# A minibinder for an Okeania tetratricopeptide repeat protein

The target is a tetratricopeptide repeat protein from an unclassified Okeania, possibly one domain of it.

Target sequence: MRRFALYQESLQACDKVLEINPNAYWAWNVRGNVLNSLMRIEEALESYNKSLEIKPDYYYAWNGRCWAFNDLQKYQEALNSCDKAIEIAPNSVWPWNNRGVSLQGLKRYDEALDSFDKAIEIDPNNQKAINNRKELLDNFKQKL

Starting binder: MSKEELLEEVADEFEKELNDVQSKLDKKSSDDDDDDDDANDGLIALYRLIIKFYRELDRALSR

The predicted pose of the binder on its target:
Amino acid sequence: MRRFALYQESLQACDKVLEINPNAYWAWNVRGNVLNSLMRIEEALESYNKSLEIKPDYYYAWNGRCWAFNDLQKYQEALNSCDKAIEIAPNSVWPWNNRGVSLQGLKRYDEALDSFDKAIEIDPNNQKAINNRKELLDNFKQKL
Amino acid sequence: MSKEELLEEVADEFEKELNDVQSKLDKKSSDDDDDDDDANDGLIALYRLIIKFYRELDRALSR
Repeated sequence: MRRFALYQESLQACDKVLEINPNAYWAWNVRGNVLNSLMRIEEALESYNKSLEIKPDYYYAWNGRCWAFNDLQKYQEALNSCDKAIEIAPNSVWPWNNRGVSLQGLKRYDEALDSFDKAIEIDPNNQKAINNRKELLDNFKQKL
Repeated sequence: MSKEELLEEVADEFEKELNDVQSKLDKKSSDDDDDDDDANDGLIALYRLIIKFYRELDRALSR
């Protein structure tokens, strides 16, 4: 409940900033993140696309697209977006973690493991990447 | 100074803060201190930052 009010206020703030300067690509990206957190994923994708229209090498927005497509279970589109983010910023943790999710969804498990390993190599304390890696390995163990 | 130039100067300052917040989004943002709340503190910090940025911008534009 408190998070919902925060999300709505931040969405309004994004819209106010964008009313003053519609070329604020970072505000388009934040708007996408807020909408994704509100589970308004198609609107989030529109916001990320606006961000990338303005600044095509803004890797945070490529990562946001990857996150949004993963939530839609559109794993190939997610993978393509994460690969763009990684091409631009190969040492950012979240594109590698989100790539692992995409590859797991595509049942490309060895590549998913490699992606989670890369995320952990960049930040050994990233609990989400550690948990995702563990869950992937547990699934392999269960299938054996 | 134009509104766009003022926005750009304020945005340059906040871009560093945005990168710091997004880096924390890449890490475990909150420790497991809050049992009922697995919220991503990095996203919450990002959302509070945009609200703070708009309030500063609005104040500056109002003189």

Every structure and outcome here reflects a computer prediction of the interface, with nothing measured at the bench.

## Binder positions 47 and 26

Step 1 tests Y47->H, and predicted binding is on par with the starting design. In binder helix 2, Y47 lies against target Y7, S10, N33, V34 and S37, hydrogen-bonding to S37 and the N33 backbone. Histidine gives up N33 but reaches target L6 and bonds to both serines. A smaller polar ring apparently serves this partly polar pocket equally well. Y47 stays.

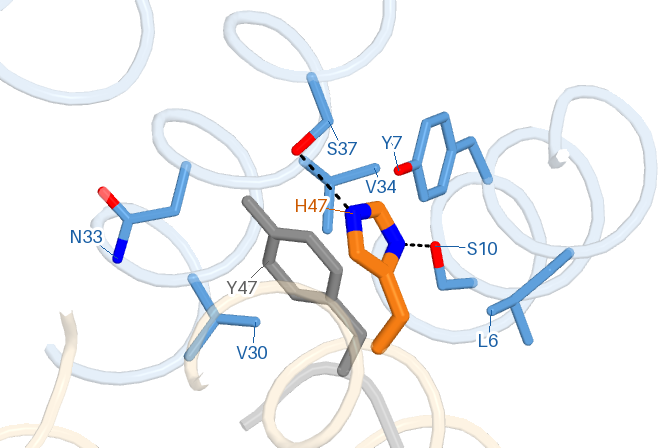
Y47->H among target Y7, S10, V34 and S37, with the old side chain gray, the new one orange and target residues blue. Each close-up shows one of several predicted models, with close polar atoms joined by dashes; the text follows the consensus of the predictions, so the two can differ.

In step 2, D26->E is neither a predicted gain nor a loss. D26, in binder helix 1, hydrogen-bonds to target S92 and makes a backbone hydrogen bond with target W94. Glutamate keeps the charge on a longer arm, but its placement is uncertain. D26 is retained.

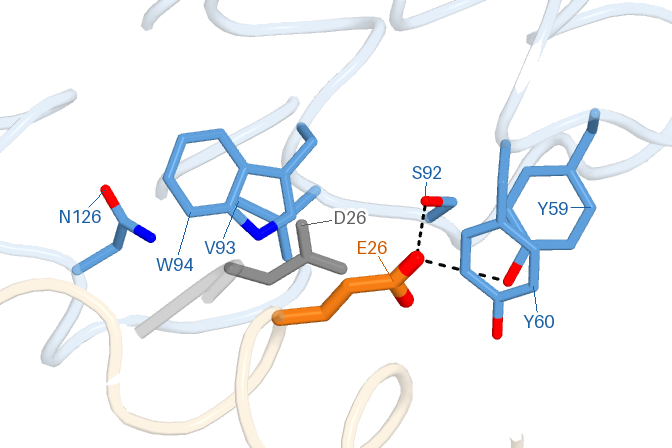
D26->E near target S92, V93 and W94.

## The helical faces and nearby loop

Step 3, E15->M/K28->A/I44->F, gives worse computed binding than the starting design and is dropped. Binder E15 only grazes target Y25, loop residue K28 grazes target N126, and I44 rests on target L6. Two charges disappear and a bulky ring arrives, but the variant has no reliable pose to show which matters.

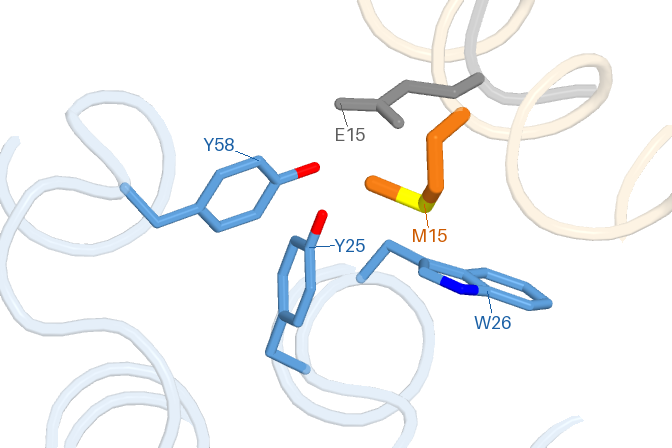
E15->M near target Y25, W26 and Y58, with the variant overlaid on the earlier design's pose.

In step 4, the modelling suggests that Q22->F/K28->S hinders recognition of the target. Binder Q22 sits against target Y60. A rigid phenyl ring may fit poorly there, though the new pose is uncertain and K28 changes too. Neither substitution is kept.

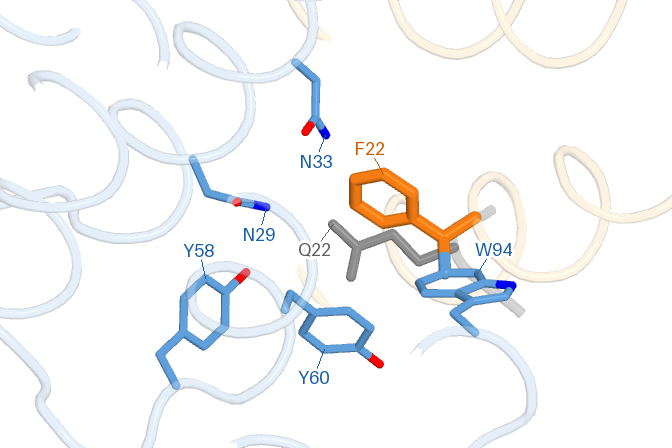
Q22->F near target N29, Y58, Y60 and W94.

Step 5 assesses K27->H/A39->D/I50->F, whose predicted binding matches that of the best design so far. Binder K27 touches target D123, A39 has no stable partner, and I50 nestles among target S10, A13, C14 and V30. Phenylalanine preserves the hydrophobic character at 50, which may explain the tolerance, but its fit is unresolved. The design is unchanged.

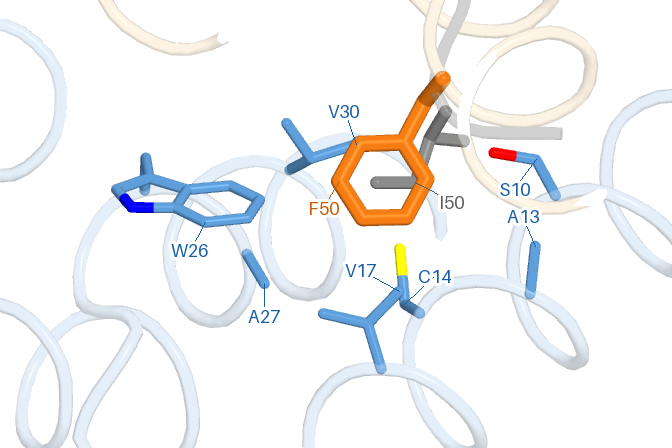
I50->F beside target S10, A13, C14 and V30.

In step 6, Q22->M/L46->A leaves predicted binding about level and is not adopted. Binder M22 keeps target Y60 and adds W94, while shortening binder L46 removes its contact with target V30. Elsewhere, binder L43 and I44 gain packing, L18 leaves target W26, and L25 and D26 lose hydrogen bonds. These gains and losses may cancel.

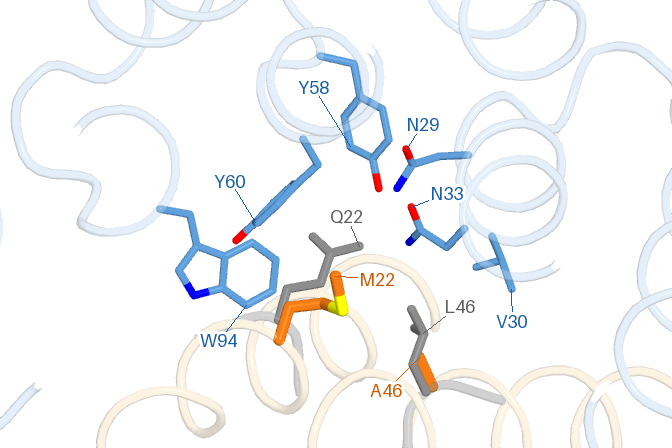
Q22->M/L46->A with target V30, Y60 and W94.

Step 7, Q22->N/Y47->L/Y54->F, comes out worse in the prediction and is set aside. Leucine cannot make the side-chain hydrogen bonds available to tyrosine or histidine at 47. Binder Y54, which lies on target A13, K16 and V17, loses its hydroxyl, and residue 22 gets shorter. Without a dependable pose, the loss of polar anchoring at 47 is only one possible cause.

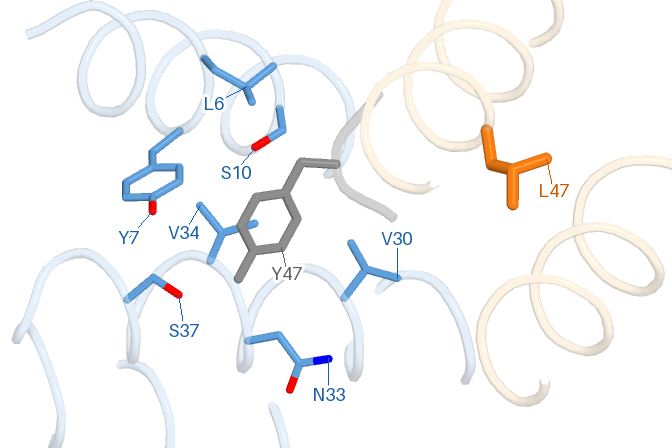
Y47->L among target Y7, S10, N33 and S37, with the variant overlaid on the earlier design's pose.

In step 8, L7->K/I50->Q is predicted to hinder recognition, so the starting design stands. Binder L7 meets target I20 and N21, and I50 covers the largely nonpolar patch around target A13, C14 and V30. The new contacts are uncertain, but burying a charge or an amide against such surfaces is plausibly costly.

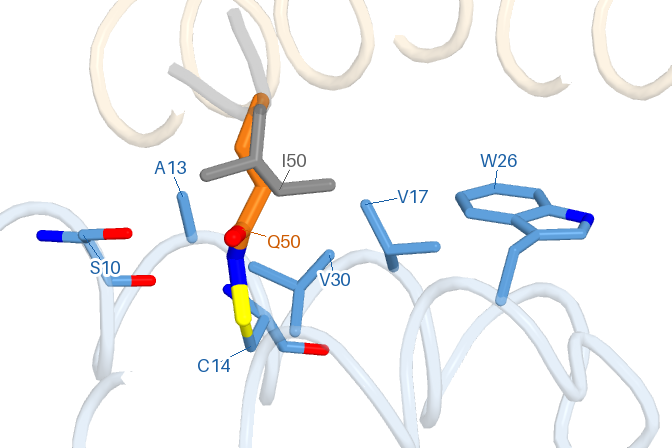
I50->Q beside target A13, C14, V17 and V30.

## The acidic loop and flanking helices

Step 9 tests E8->Q/D37->P, and predicted binding is stronger than that of the best design so far. Binder position 8 has no lasting target contact before or after, and proline removes the salt bridge between binder D37 and target R3. The contacts do not explain the gain, though a stiffer loop or less negative charge might. Both substitutions carry forward.

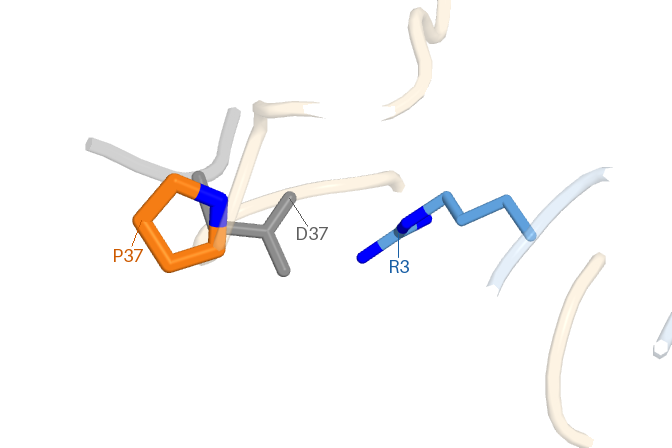
D37->P near target R3.

In step 10, A11->L/D36->G is a large predicted improvement, and both substitutions are kept. Binder A11 has no steady contact in the step 9 design, whereas leucine reaches target N21. Loop position 36 trades a faint touch on target R3 for one on K128.

Along binder helix 1, E15 now packs against target Y25, N19 hydrogen-bonds to it, and L18 meets target V30, although binder L25, L46 and Y47 each lose some packing. The larger side chain may seat the helix better, or glycine may relax the loop.

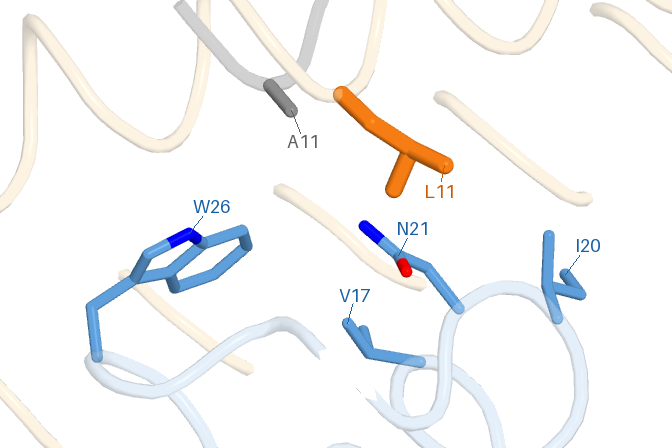
A11->L beside target V17, I20, N21 and W26.

Step 11, Q22->M/D35->E/Y54->W, is computed to bind better and becomes the best design so far. Binder Q22 has by now formed hydrogen bonds to target N29 and Y58. Methionine gives these up and lies against target Y60 and W94, aromatic rings that suit its flexible, nonpolar chain. Binder E35 reaches target K128 and bonds to its backbone, where D35 had no regular partner, and W54 keeps the contacts with target A13 and K16. Q22->M also appears in the neutral step 6, so the credit belongs to the combination.

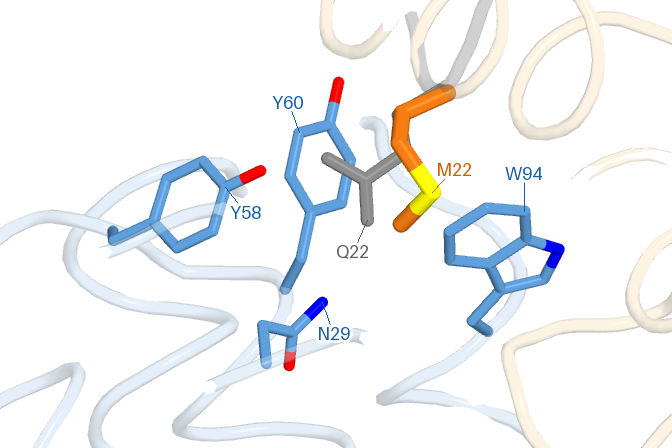
Q22->M among target N29, Y58, Y60 and W94.

## Binder position 15 and the helical core

In step 12, the modelling suggests that E15->D/Y47->W/I51->M severely hinders recognition. Binder E15 now hydrogen-bonds to target Y25 and packs against Y25 and W26, which aspartate may be too short to do. Tryptophan could crowd the pocket holding binder Y47, and methionine replaces the branched I51 on target E9 and S10. No trustworthy pose emerges to separate these possibilities, and the variant is dropped.

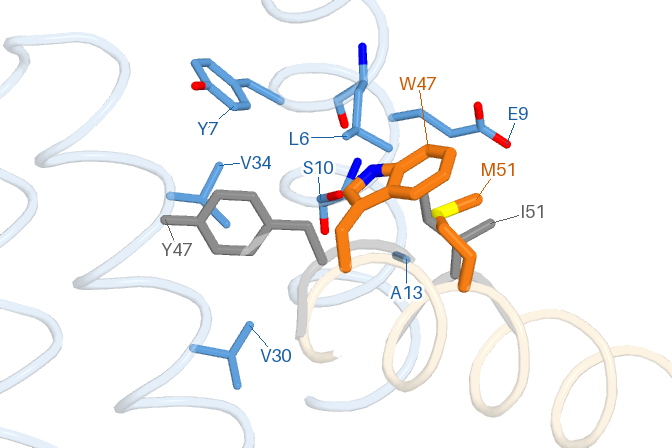
Y47->W/I51->M near target Y7, E9, S10 and V34, with the variant overlaid on the earlier design's pose.

Step 13 assesses E15->M/F53->M, whose predicted binding is much weaker than that of the step 11 design. Binder M15 still covers target Y25 and W26 but loses the hydrogen bond, and M53 keeps target W26 while adding V17. Binder N19 also loses its bonds to target Y25 and Y58, and L18 leaves target V30. New loop contacts with target R3 and W67 apparently cannot make up for this. Neither substitution is kept.

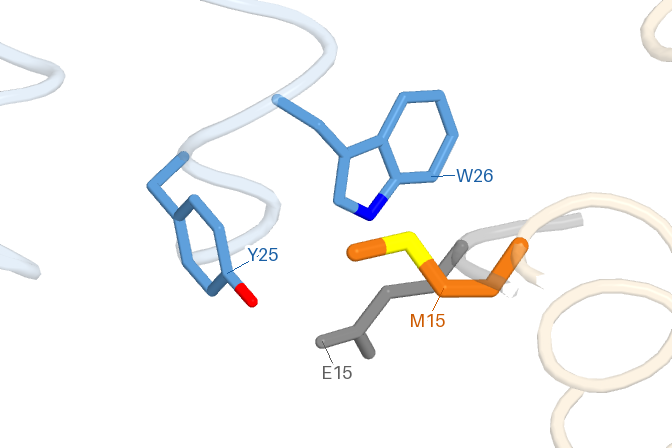
E15->M against target Y25 and W26.

In step 14, L11->I/E15->L/L25->Y is a large predicted setback and is discarded. Binder position 11 becomes beta-branched beside target N21, position 25 grows bulkier beside target W94, and position 15 again loses its carboxylate. The pose is unresolved. Every variant replacing E15 fares worse, suggesting that both its reach and its polar tip matter, although it is never changed alone.

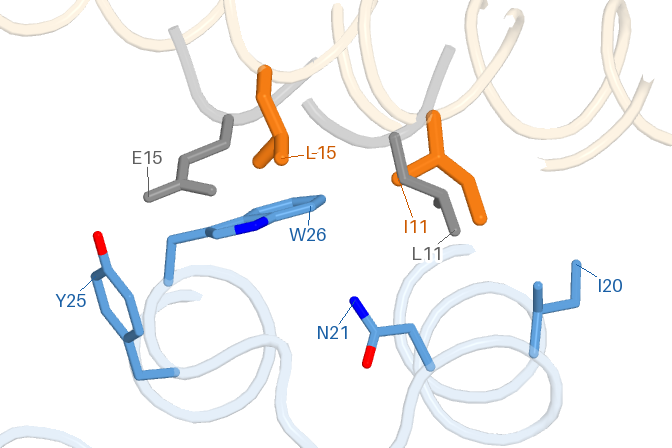
L11->I/E15->L near target I20, N21, Y25 and W26.

## The loop and binder helix 2

Step 15, D38->Y, gives better computed binding and is carried forward. Binder D38 rests on target W67, while tyrosine packs against target N63 and W94 and hydrogen-bonds to N63. Binder D26 and K28 gain backbone hydrogen bonds with target W94, as M22 and L25 release it. This single substitution accounts for the gain, probably because a ring with a polar tip suits a site that pairs an indole with an amide.

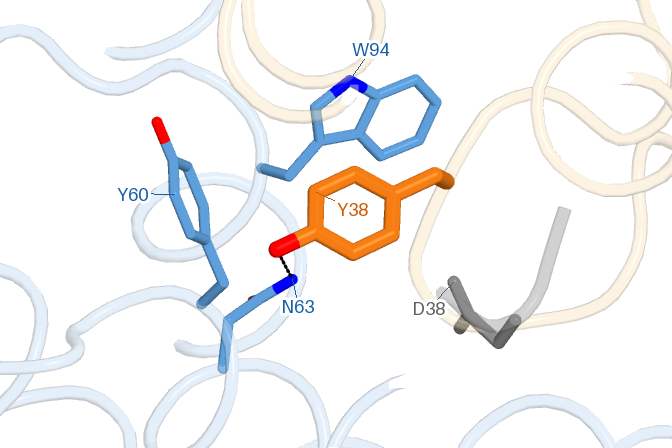
D38->Y beside target Y60, N63 and W94, with the old binder overlaid on the new pose.

In step 16, A39->Q/I44->M/R55->E is predicted to hinder recognition and is not kept. Binder position 39 still only brushes target W94, and M44 preserves the contacts with target R3 and L6. Reversing the charge of binder R55 removes its salt bridge to target E9 and may introduce repulsion. That is a plausible cause, but the loop also shifts, with binder D26, K28 and P37 losing backbone hydrogen bonds while S23 and L25 gain them.

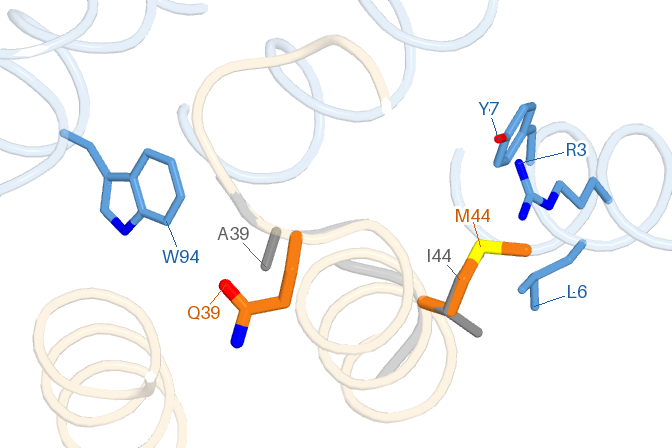
A39->Q/I44->M near target R3, L6, Y7 and W94.

## The whole interface

The best design overall comes from step 15 and carries E8->Q/A11->L/Q22->M/D35->E/D36->G/D37->P/D38->Y/Y54->W. Its interface is confidently modelled, and its predicted binding is far better than the starting design's.

Final binder: MSKEELLQEVLDEFEKELNDVMSKLDKKSSDDDDEGPYANDGLIALYRLIIKFWRELDRALSR

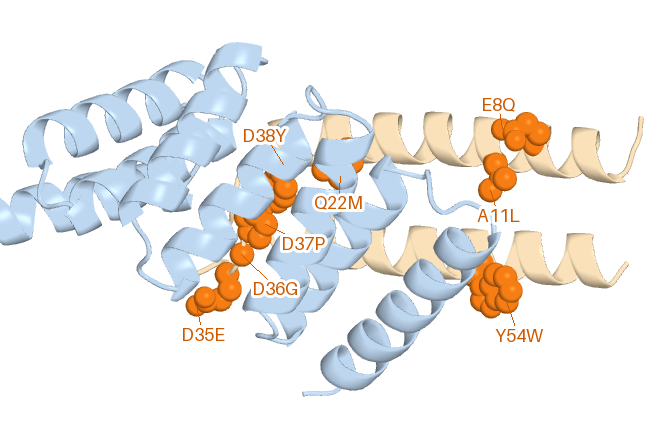
The whole final complex, with the target pale blue, the binder pale orange and side chains that differ from the start as orange spheres.

The predictions favor a binder whose helix 2 lays hydrophobic side chains at 50, 51 and 54 along the target helix running from E9 to K16. A modestly sized polar ring, tyrosine or histidine, suits position 47 near target S10 and S37, and arginine at 55 complements target E9.

On binder helix 1, they favor leucines at 7 and 11 beside target I20 and N21, E15 and N19 hydrogen-bonding to target Y25, and methionine at 22 on target Y60. In the loop, they favor fewer aspartates, with G36, P37 and especially Y38 against target N63 and W94.

The changes to avoid, all inferred from combined substitutions, are replacing binder E15, putting polar side chains at 7 and 50, using leucine or tryptophan at 47, and placing an acid opposite target E9.